User: How can an antibody grip a surface where charged side chains crowd up against hydrophobic ones? My target is a bacterial glutaredoxin family protein.

Target sequence: MKSKVTIYSRHGCHLCDVMKDQVVQIQSDLQFTIEIIYIDKNIELEEKYGEQVPVIMIDGDIHDFFKLNETRFRKALTS

Starting antibody Fv: VH: QVQLVQSGAEVKKPGSSVKVSCKASGYTFTSHNINWVRQAPGQGLEWMGWINPDLGLTYYNPKFKGRVTITADKSTSTAYMELSSLRSEDTAVYYCARLSFYIGLDYWGQGTTVTVSS VL: DIVMTQSPDSLAVSLGERATINCRSSQSYVYSDGINRLEWYQQKPGQPPKLLIYKASNRYSGVPDRFSGSGSGTDFTLTISSLQAEDVAVYYCFHRYQQSYTFGGGTKVEIK

Structure prediction before any mutation:
Amino acid sequence: MKSKVTIYSRHGCHLCDVMKDQVVQIQSDLQFTIEIIYIDKNIELEEKYGEQVPVIMIDGDIHDFFKLNETRFRKALTS
Amino acid sequence: QVQLVQSGAEVKKPGSSVKVSCKASGYTFTSHNINWVRQAPGQGLEWMGWINPDLGLTYYNPKFKGRVTITADKSTSTAYMELSSLRSEDTAVYYCARLSFYIGLDYWGQGTTVTVSS
Amino acid sequence: DIVMTQSPDSLAVSLGERATINCRSSQSYVYSDGINRLEWYQQKPGQPPKLLIYKASNRYSGVPDRFSGSGSGTDFTLTISSLQAEDVAVYYCFHRYQQSYTFGGGTKVEIK
Repeated sequence: MKSKVTIYSRHGCHLCDVMKDQVVQIQSDLQFTIEIIYIDKNIELEEKYGEQVPVIMIDGDIHDFFKLNETRFRKALTS
Repeated sequence: QVQLVQSGAEVKKPGSSVKVSCKASGYTFTSHNINWVRQAPGQGLEWMGWINPDLGLTYYNPKFKGRVTITADKSTSTAYMELSSLRSEDTAVYYCARLSFYIGLDYWGQGTTVTVSS
Repeated sequence: DIVMTQSPDSLAVSLGERATINCRSSQSYVYSDGINRLEWYQQKPGQPPKLLIYKASNRYSGVPDRFSGSGSGTDFTLTISSLQAEDVAVYYCFHRYQQSYTFGGGTKVEIK
């Protein structure tokens, strides 16, 4: 089954845009789906993730935040 | 009412470590990041790092480069800050503070004095 | 990383007069909401800091209305419209945005 990659993000977030671009680029080489969840104007999500965005998850487990280590990310998706 | 209560004053020798506790009450411990801020005598406030107790994530001020470790125990609603390889310039009052995303550092602990001397 | 520069370092003001404290950030980072997560903290001797102003201009609960914050982008101001004896303290600005959590150097306010 394909892995599901989830990114918690917000609009106008520089690091969020960088991470999304990285993940899209890696998707050219590896099979997985991407879900982007915007936390903007959602009180519960902003309290939970607002200081940590972007947060990237693989199949519901936290993988990285702020910046993505590409080597570690590729390893997690191929193991 | 929200309250953060810190452990007592410490006197340490250079090269040792200190671990300060911060017990939270009056709110759901996992709902807010806990930040650590220090203040050397006669100096300003210096941000050290935070923990998200819900997600288990930490972020540190690069100035401390591997000397600071922040942890949390959800079962006791307590955050900890450990500073290793202590130097005399680490003499300071250490504060924990709760962060509300929409507001800021709205509740502070009373401070813990750490003195590093021979 | 954001550098926060406060001015002046110290300020002596007569009781009942206006005190003005400035804070400048080296860069402006905001999300699409346009909200500056810029706060002002008051610290009296021997006490922890306490929050006065958040989002650059909102007074925190219980803060007297003589305290006001203004500014946006990189330039921010804390104003005490009529200084009281209990306002003698050091005031810090604080900016938070992703990897950048930075206090200004502080401004000591005294009675002239």

Advisor: It has to cover the nonpolar groups while giving any polar group it buries a partner. Here that means an acidic stretch (Glu46, Glu47, Glu51), basic Arg10 and Lys48, and a hydrophobic patch (Ile62, Phe65, Phe66). Antibody residues carry HC or LC, for heavy or light chain, and unlabelled residues are the target's. Numbering is sequential along each chain. All structures and binding effects here come from computation, not measurement.

User: What do HC F101V and LC S32R do?

Advisor: HC Phe101 lies against Glu46, Glu47, Gly50 and Glu51, while LC Ser32 hydrogen-bonds to the backbone of His11 and Gly12. The pair is predicted to be strongly deleterious. No reliable binding arrangement emerges; losing a broad ring or crowding a backbone contact could be responsible.

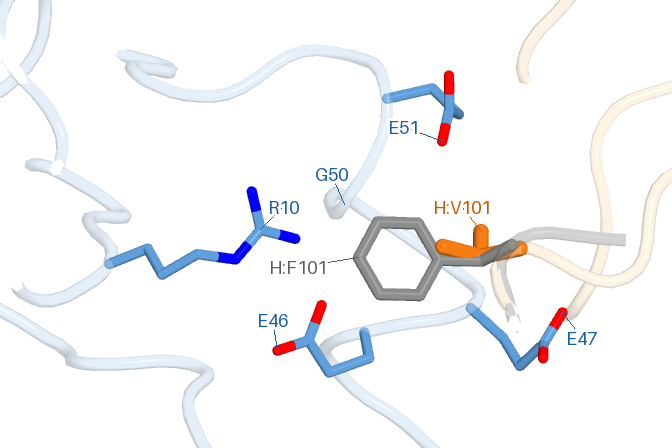
HC F101V near Glu46, Glu47 and Glu51, with the old side chain gray, the new one orange and target residues blue. The close-ups each come from a single predicted structure, whose polar contacts are dashed; only those that persist from model to model count as bonds in the text.

User: And LC Y31K with LC Q98V?

Advisor: LC Tyr31 touches Arg10 and Cys13; LC Gln98 touches Leu15 and hydrogen-bonds to the Val53 backbone. Computed binding goes down. The lysine finds no stable partner, perhaps repelled by Arg10, and the valine keeps Leu15 but cannot supply the hydrogen bond.

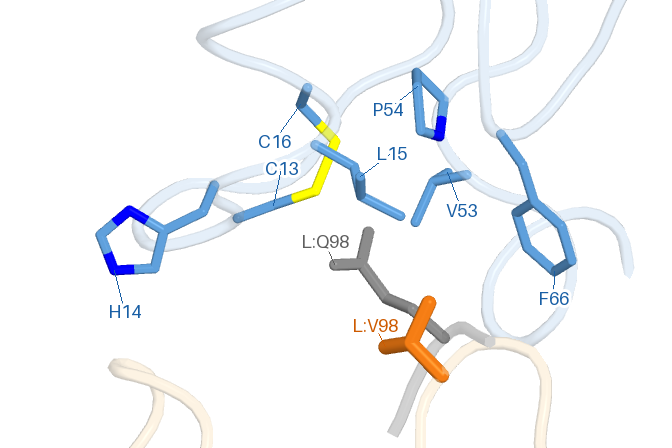
LC Q98V near Leu15, Val53 and Phe66.

User: What about HC L55F and LC Y97R?

Advisor: HC Leu55 rests on Tyr49 and Ile62, and LC Tyr97 only grazes Gly12, Cys13 and His14. The modelled interface deteriorates sharply. The phenylalanine trades Ile62 for Met57, and the arginine merely brushes Glu51. HC Trp50 and HC Tyr59 both lose Phe65, suggesting that the hydrophobic packing is displaced.

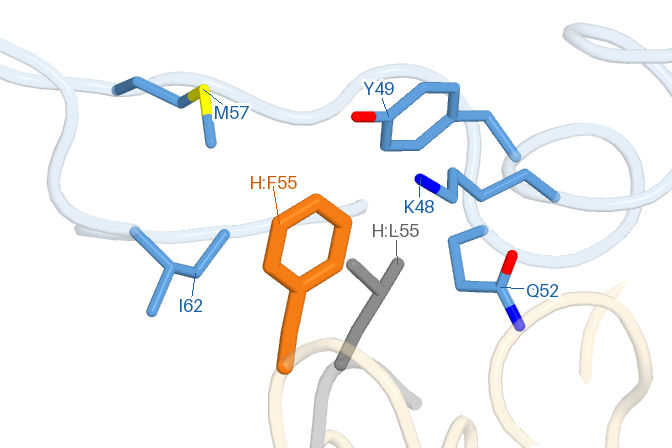
HC L55F near Tyr49, Met57 and Ile62.

User: Suppose the substitutions are HC L55R and HC Y102E.

Advisor: Besides the leucine on Tyr49 and Ile62, this replaces HC Tyr102, which covers Ile43, Glu46 and Glu47 and hydrogen-bonds to Glu46. The variant is predicted to bind much worse. The arginine hydrogen-bonds to Tyr49 and keeps Ile62, but the glutamate sits beside Glu46, where like charges probably repel.

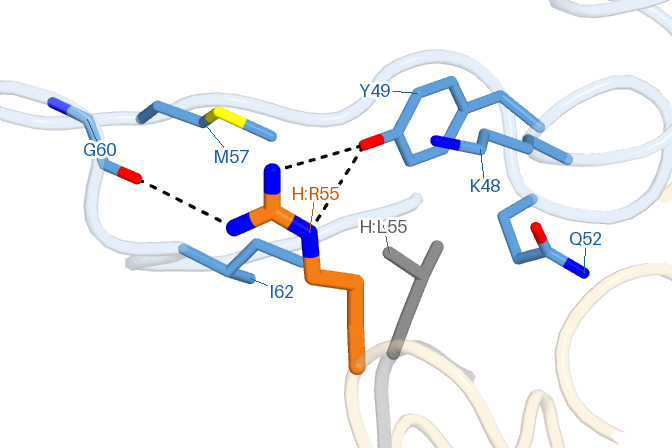
HC L55R near Tyr49 and Ile62.

User: How do HC L57F and LC S32N fare?

Advisor: HC Leu57 contacts Gln52 and Phe65, and LC Ser32 holds the His11 and Gly12 backbone. Computed binding falls steeply, with no dependable model of the complex. Both replacements are larger, so crowding is plausible, though unconfirmed.

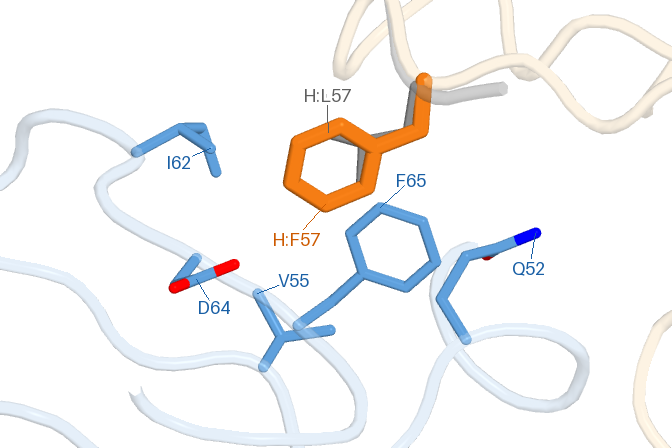
HC L57F near Gln52, Ile62 and Phe65.

User: What happens with LC R96H and LC Y101L?

Advisor: Both original residues engage Glu51, LC Arg96 by a salt bridge and LC Tyr101 by a hydrogen bond. The modelled interface improves, making this the best design so far, and both substitutions carry forward. The histidine hydrogen-bonds to Glu51, the leucine has no lasting target contact, and LC Tyr31 gains Val53. Smaller side chains may let the loops settle, but the contacts alone do not explain the gain.

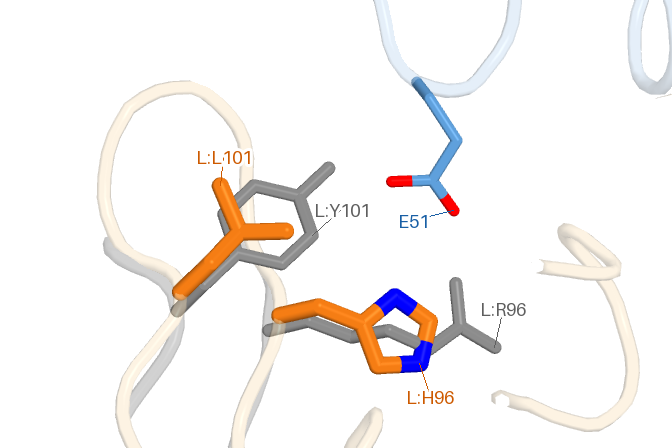
LC R96H and LC Y101L near Glu51.

User: From there, what about HC L55K and LC Y31S?

Advisor: HC Leu55 now touches Lys48, Tyr49 and Ile62, and LC Tyr31 touches Arg10, Cys13 and Val53. These substitutions are predicted to be highly deleterious. The lysine retains only Ile62, and the serine hardly reaches Gly12. Losing packing in two places probably accounts for it.

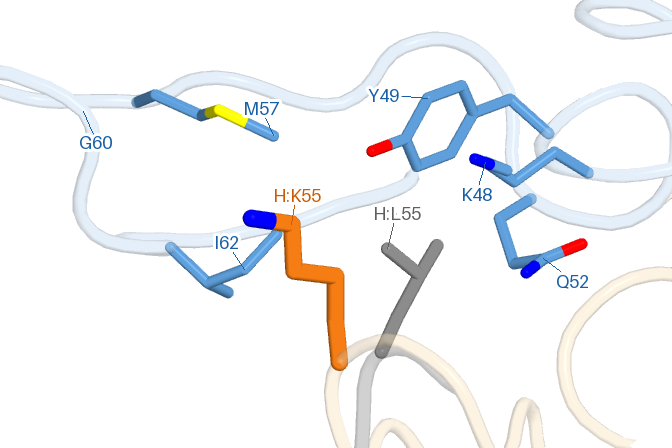
HC L55K near Lys48, Tyr49 and Ile62.

User: And HC N33D with LC Q98I?

Advisor: HC Asn33 hydrogen-bonds to Gln52; LC Gln98 binds the Val53 backbone and touches Leu15 and Phe66. Computed binding drops greatly, and the antibody has no trustworthy placement. Neither replacement side chain can donate a hydrogen bond as the amides can, which may matter.

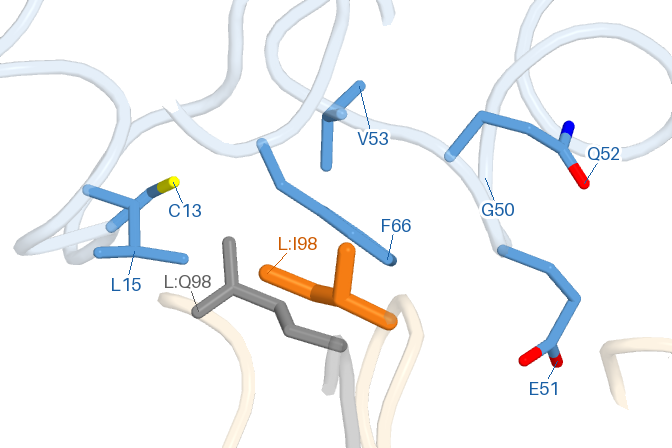
LC Q98I superimposed near Leu15, Val53 and Phe66.

User: What does a trial of HC L99Y and LC D33R give?

Advisor: HC Leu99 sits against Glu51, and LC Asp33 forms a salt bridge with Arg10. The modelled interface deteriorates markedly. The tyrosine still meets Glu51, but the arginine only skims Asp40 and Lys41, and HC Tyr102 loses its packing on Glu46 and Glu47. Charge reversal and extra bulk could both contribute.

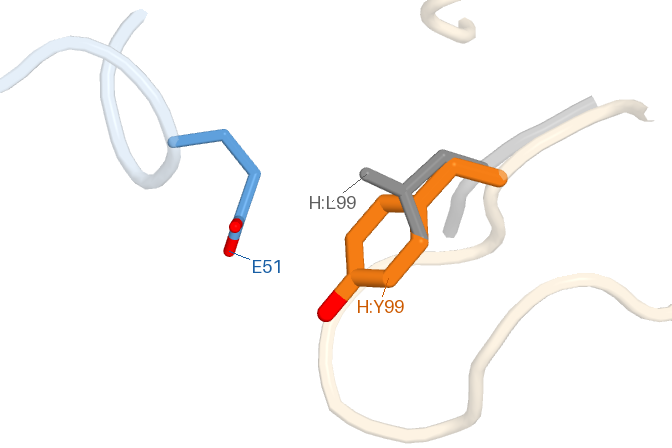
HC L99Y beside Glu51.

User: How about HC L57M and HC L99F?

Advisor: The first leucine contacts Gln52 and Phe65, the second Glu51. This design is predicted to bind worse. Methionine adds Val55 and Ile62, and phenylalanine keeps Glu51, yet HC Phe101 comes off Gly50 and Glu51. As in the previous trial, a ring at HC 99 may disturb its loop neighbours.

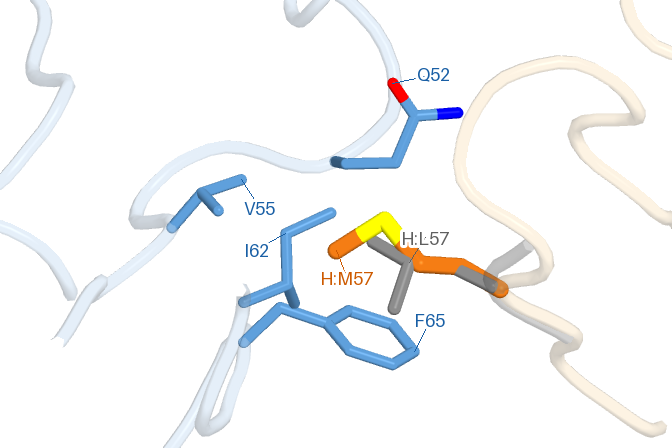
HC L57M near Gln52, Val55, Ile62 and Phe65.

User: What of HC L57A with LC Y31F?

Advisor: HC Leu57 spans Gln52 and Phe65, while LC Tyr31 lies on Arg10, Cys13 and Val53. Computed binding declines. Phenylalanine preserves all of the tyrosine's partners, whereas alanine loses Gln52. The shortened side chain is the likelier cause, although this trial does not isolate it.

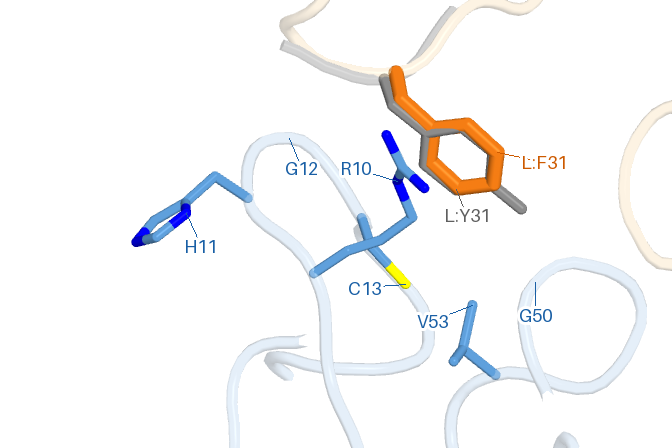
LC Y31F near Arg10, Cys13 and Val53.

User: And HC Y102F together with LC Y31D?

Advisor: HC Tyr102 covers Glu46 and Glu47, hydrogen-bonding to Glu46; LC Tyr31 has the contacts just described. The combination is predicted to be beneficial, and both substitutions join the best design so far. The phenylalanine covers Ile43 as well as both glutamates. The aspartate touches Cys13 and His14 and hydrogen-bonds to the His14 backbone, while LC Ser32 lets go of His11. A ring may suffice at HC 102, and a carboxylate may suit the backbone amide at the start of a helix, but their shares cannot be separated.

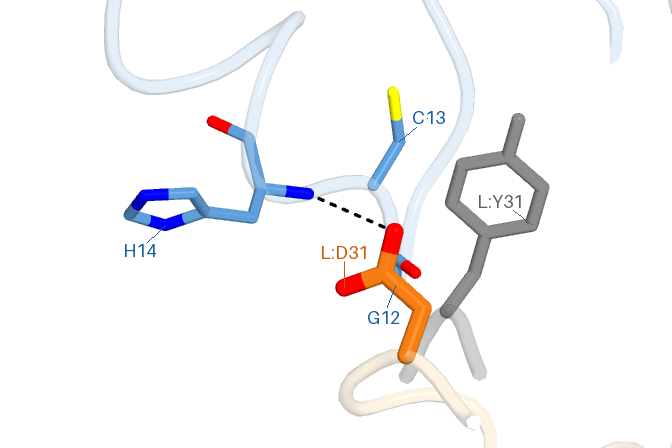
LC Y31D superimposed near Gly12, Cys13 and His14.

User: What follows from HC Y59M and HC F101G?

Advisor: HC Tyr59 contacts Phe65 and Phe66. HC Phe101 covers Glu46, Glu47, Gly50 and Glu51, with a backbone hydrogen bond to Glu47. The modelled interface deteriorates. Methionine keeps only Phe66, glycine makes just a backbone hydrogen bond to Glu51, and LC Asp33 loses its salt bridge to Arg10. The broad packing of the rings is probably missed.

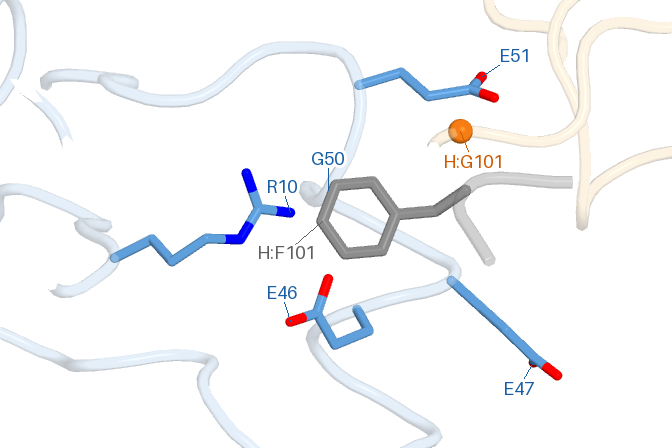
HC F101G near Glu46, Glu47, Gly50 and Glu51.

User: What about HC D54V and HC L57Y?

Advisor: HC Asp54 forms a salt bridge with Lys48, and HC Leu57 now touches Gln52, Ile62 and Phe65. Predicted binding is far worse, with no convincing complex. Valine cannot pair with the lysine, and tyrosine may be too bulky, but either explanation is tentative.

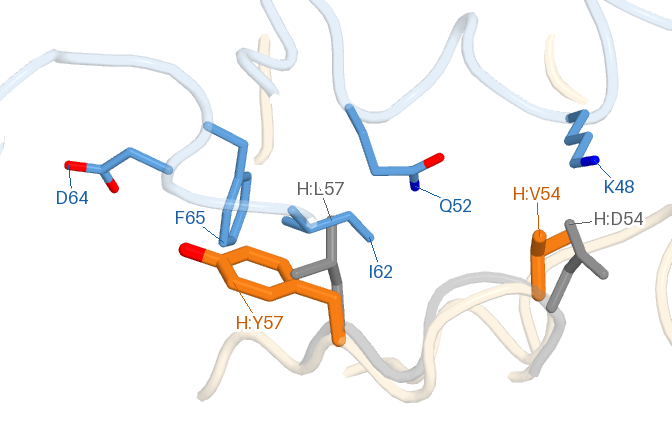
HC D54V and HC L57Y superimposed near Lys48, Gln52, Ile62 and Phe65.

User: And HC L57R with HC F101E?

Advisor: The leucine lies on Gln52, Ile62 and Phe65, and the phenylalanine on the acidic stretch. Computed binding plunges, and the predictions settle on no reliable arrangement. Presumably a charge suits the hydrophobic patch poorly, and another glutamate is repelled by the target's own.

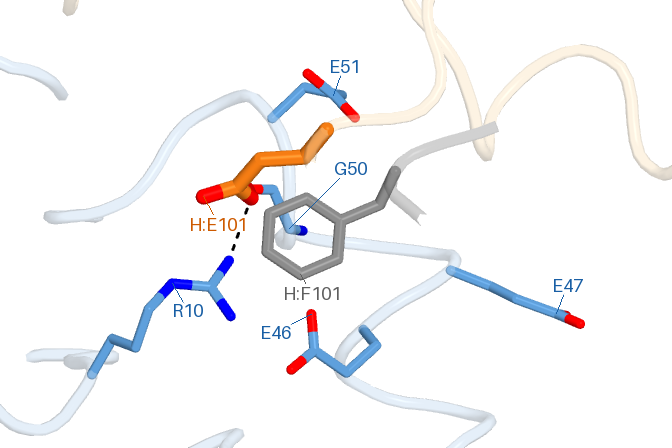
HC F101E near Glu46, Glu47 and Glu51.

User: What do HC N52H and HC L55P do?

Advisor: HC Asn52 hydrogen-bonds to Gln52 and the Lys48 backbone; HC Leu55 rests on Tyr49 and Ile62. The pair is predicted to be severely deleterious. Histidine keeps the backbone bond but loses the one to Gln52. Proline retains both of the leucine's partners, though it may strain the loop.

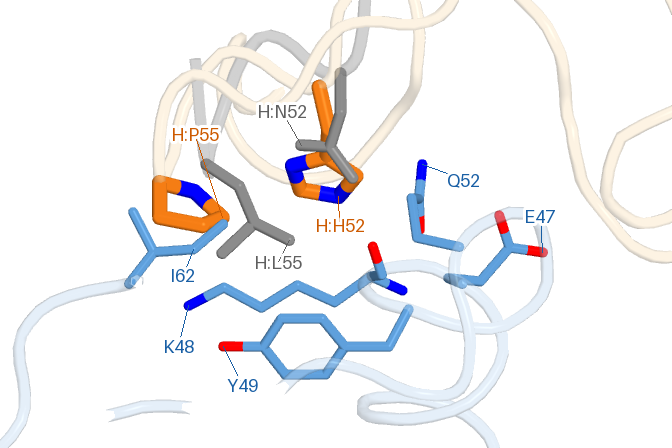
HC N52H and HC L55P near Lys48, Tyr49, Gln52 and Ile62.

User: Which design comes out best overall?

Advisor: The one combining HC Y102F with LC Y31D, LC R96H and LC Y101L. It is predicted to bind far better than the start, and its interface is modelled with confidence.

Final sequences: VH: QVQLVQSGAEVKKPGSSVKVSCKASGYTFTSHNINWVRQAPGQGLEWMGWINPDLGLTYYNPKFKGRVTITADKSTSTAYMELSSLRSEDTAVYYCARLSFFIGLDYWGQGTTVTVSS VL: DIVMTQSPDSLAVSLGERATINCRSSQSYVDSDGINRLEWYQQKPGQPPKLLIYKASNRYSGVPDRFSGSGSGTDFTLTISSLQAEDVAVYYCFHHYQQSLTFGGGTKVEIK

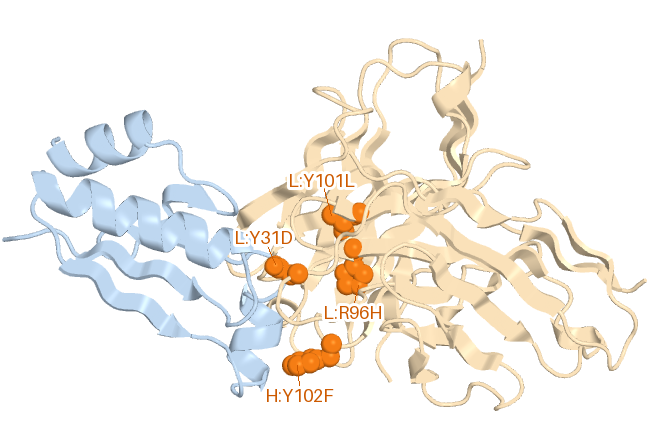
The final complex, with the target pale blue, the antibody pale orange and side chains that differ from the start as orange spheres.

User: So what does this target want from a binder?

Advisor: Every trial changes two residues, so lessons about single positions are inferences. The predictions favor aromatic rings at HC 101 and HC 102 across Ile43 and the acidic stretch, with leucine at HC 99 against Glu51. Around Tyr49, Ile62, Phe65 and Phe66, they favor leucines at HC 55 and HC 57, supported by HC Trp50 and HC Tyr59.

The favored polar contacts are precise. HC Asn33 and HC Asn52 hold Gln52, while HC Asp54 and LC Asp33 pair with Lys48 and Arg10. LC Asp31, LC Ser32 and LC Gln98 hydrogen-bond to the backbone of His14, Gly12 and Val53, respectively. Histidine at LC 96 with leucine at LC 101 is preferred to the original arginine and tyrosine.

The predictions argue against glutamate facing the acidic stretch, positive charge near Arg10 or the hydrophobic patch, rings replacing the HC leucines, larger residues at LC 32, and losing the amides that anchor Gln52 and Val53.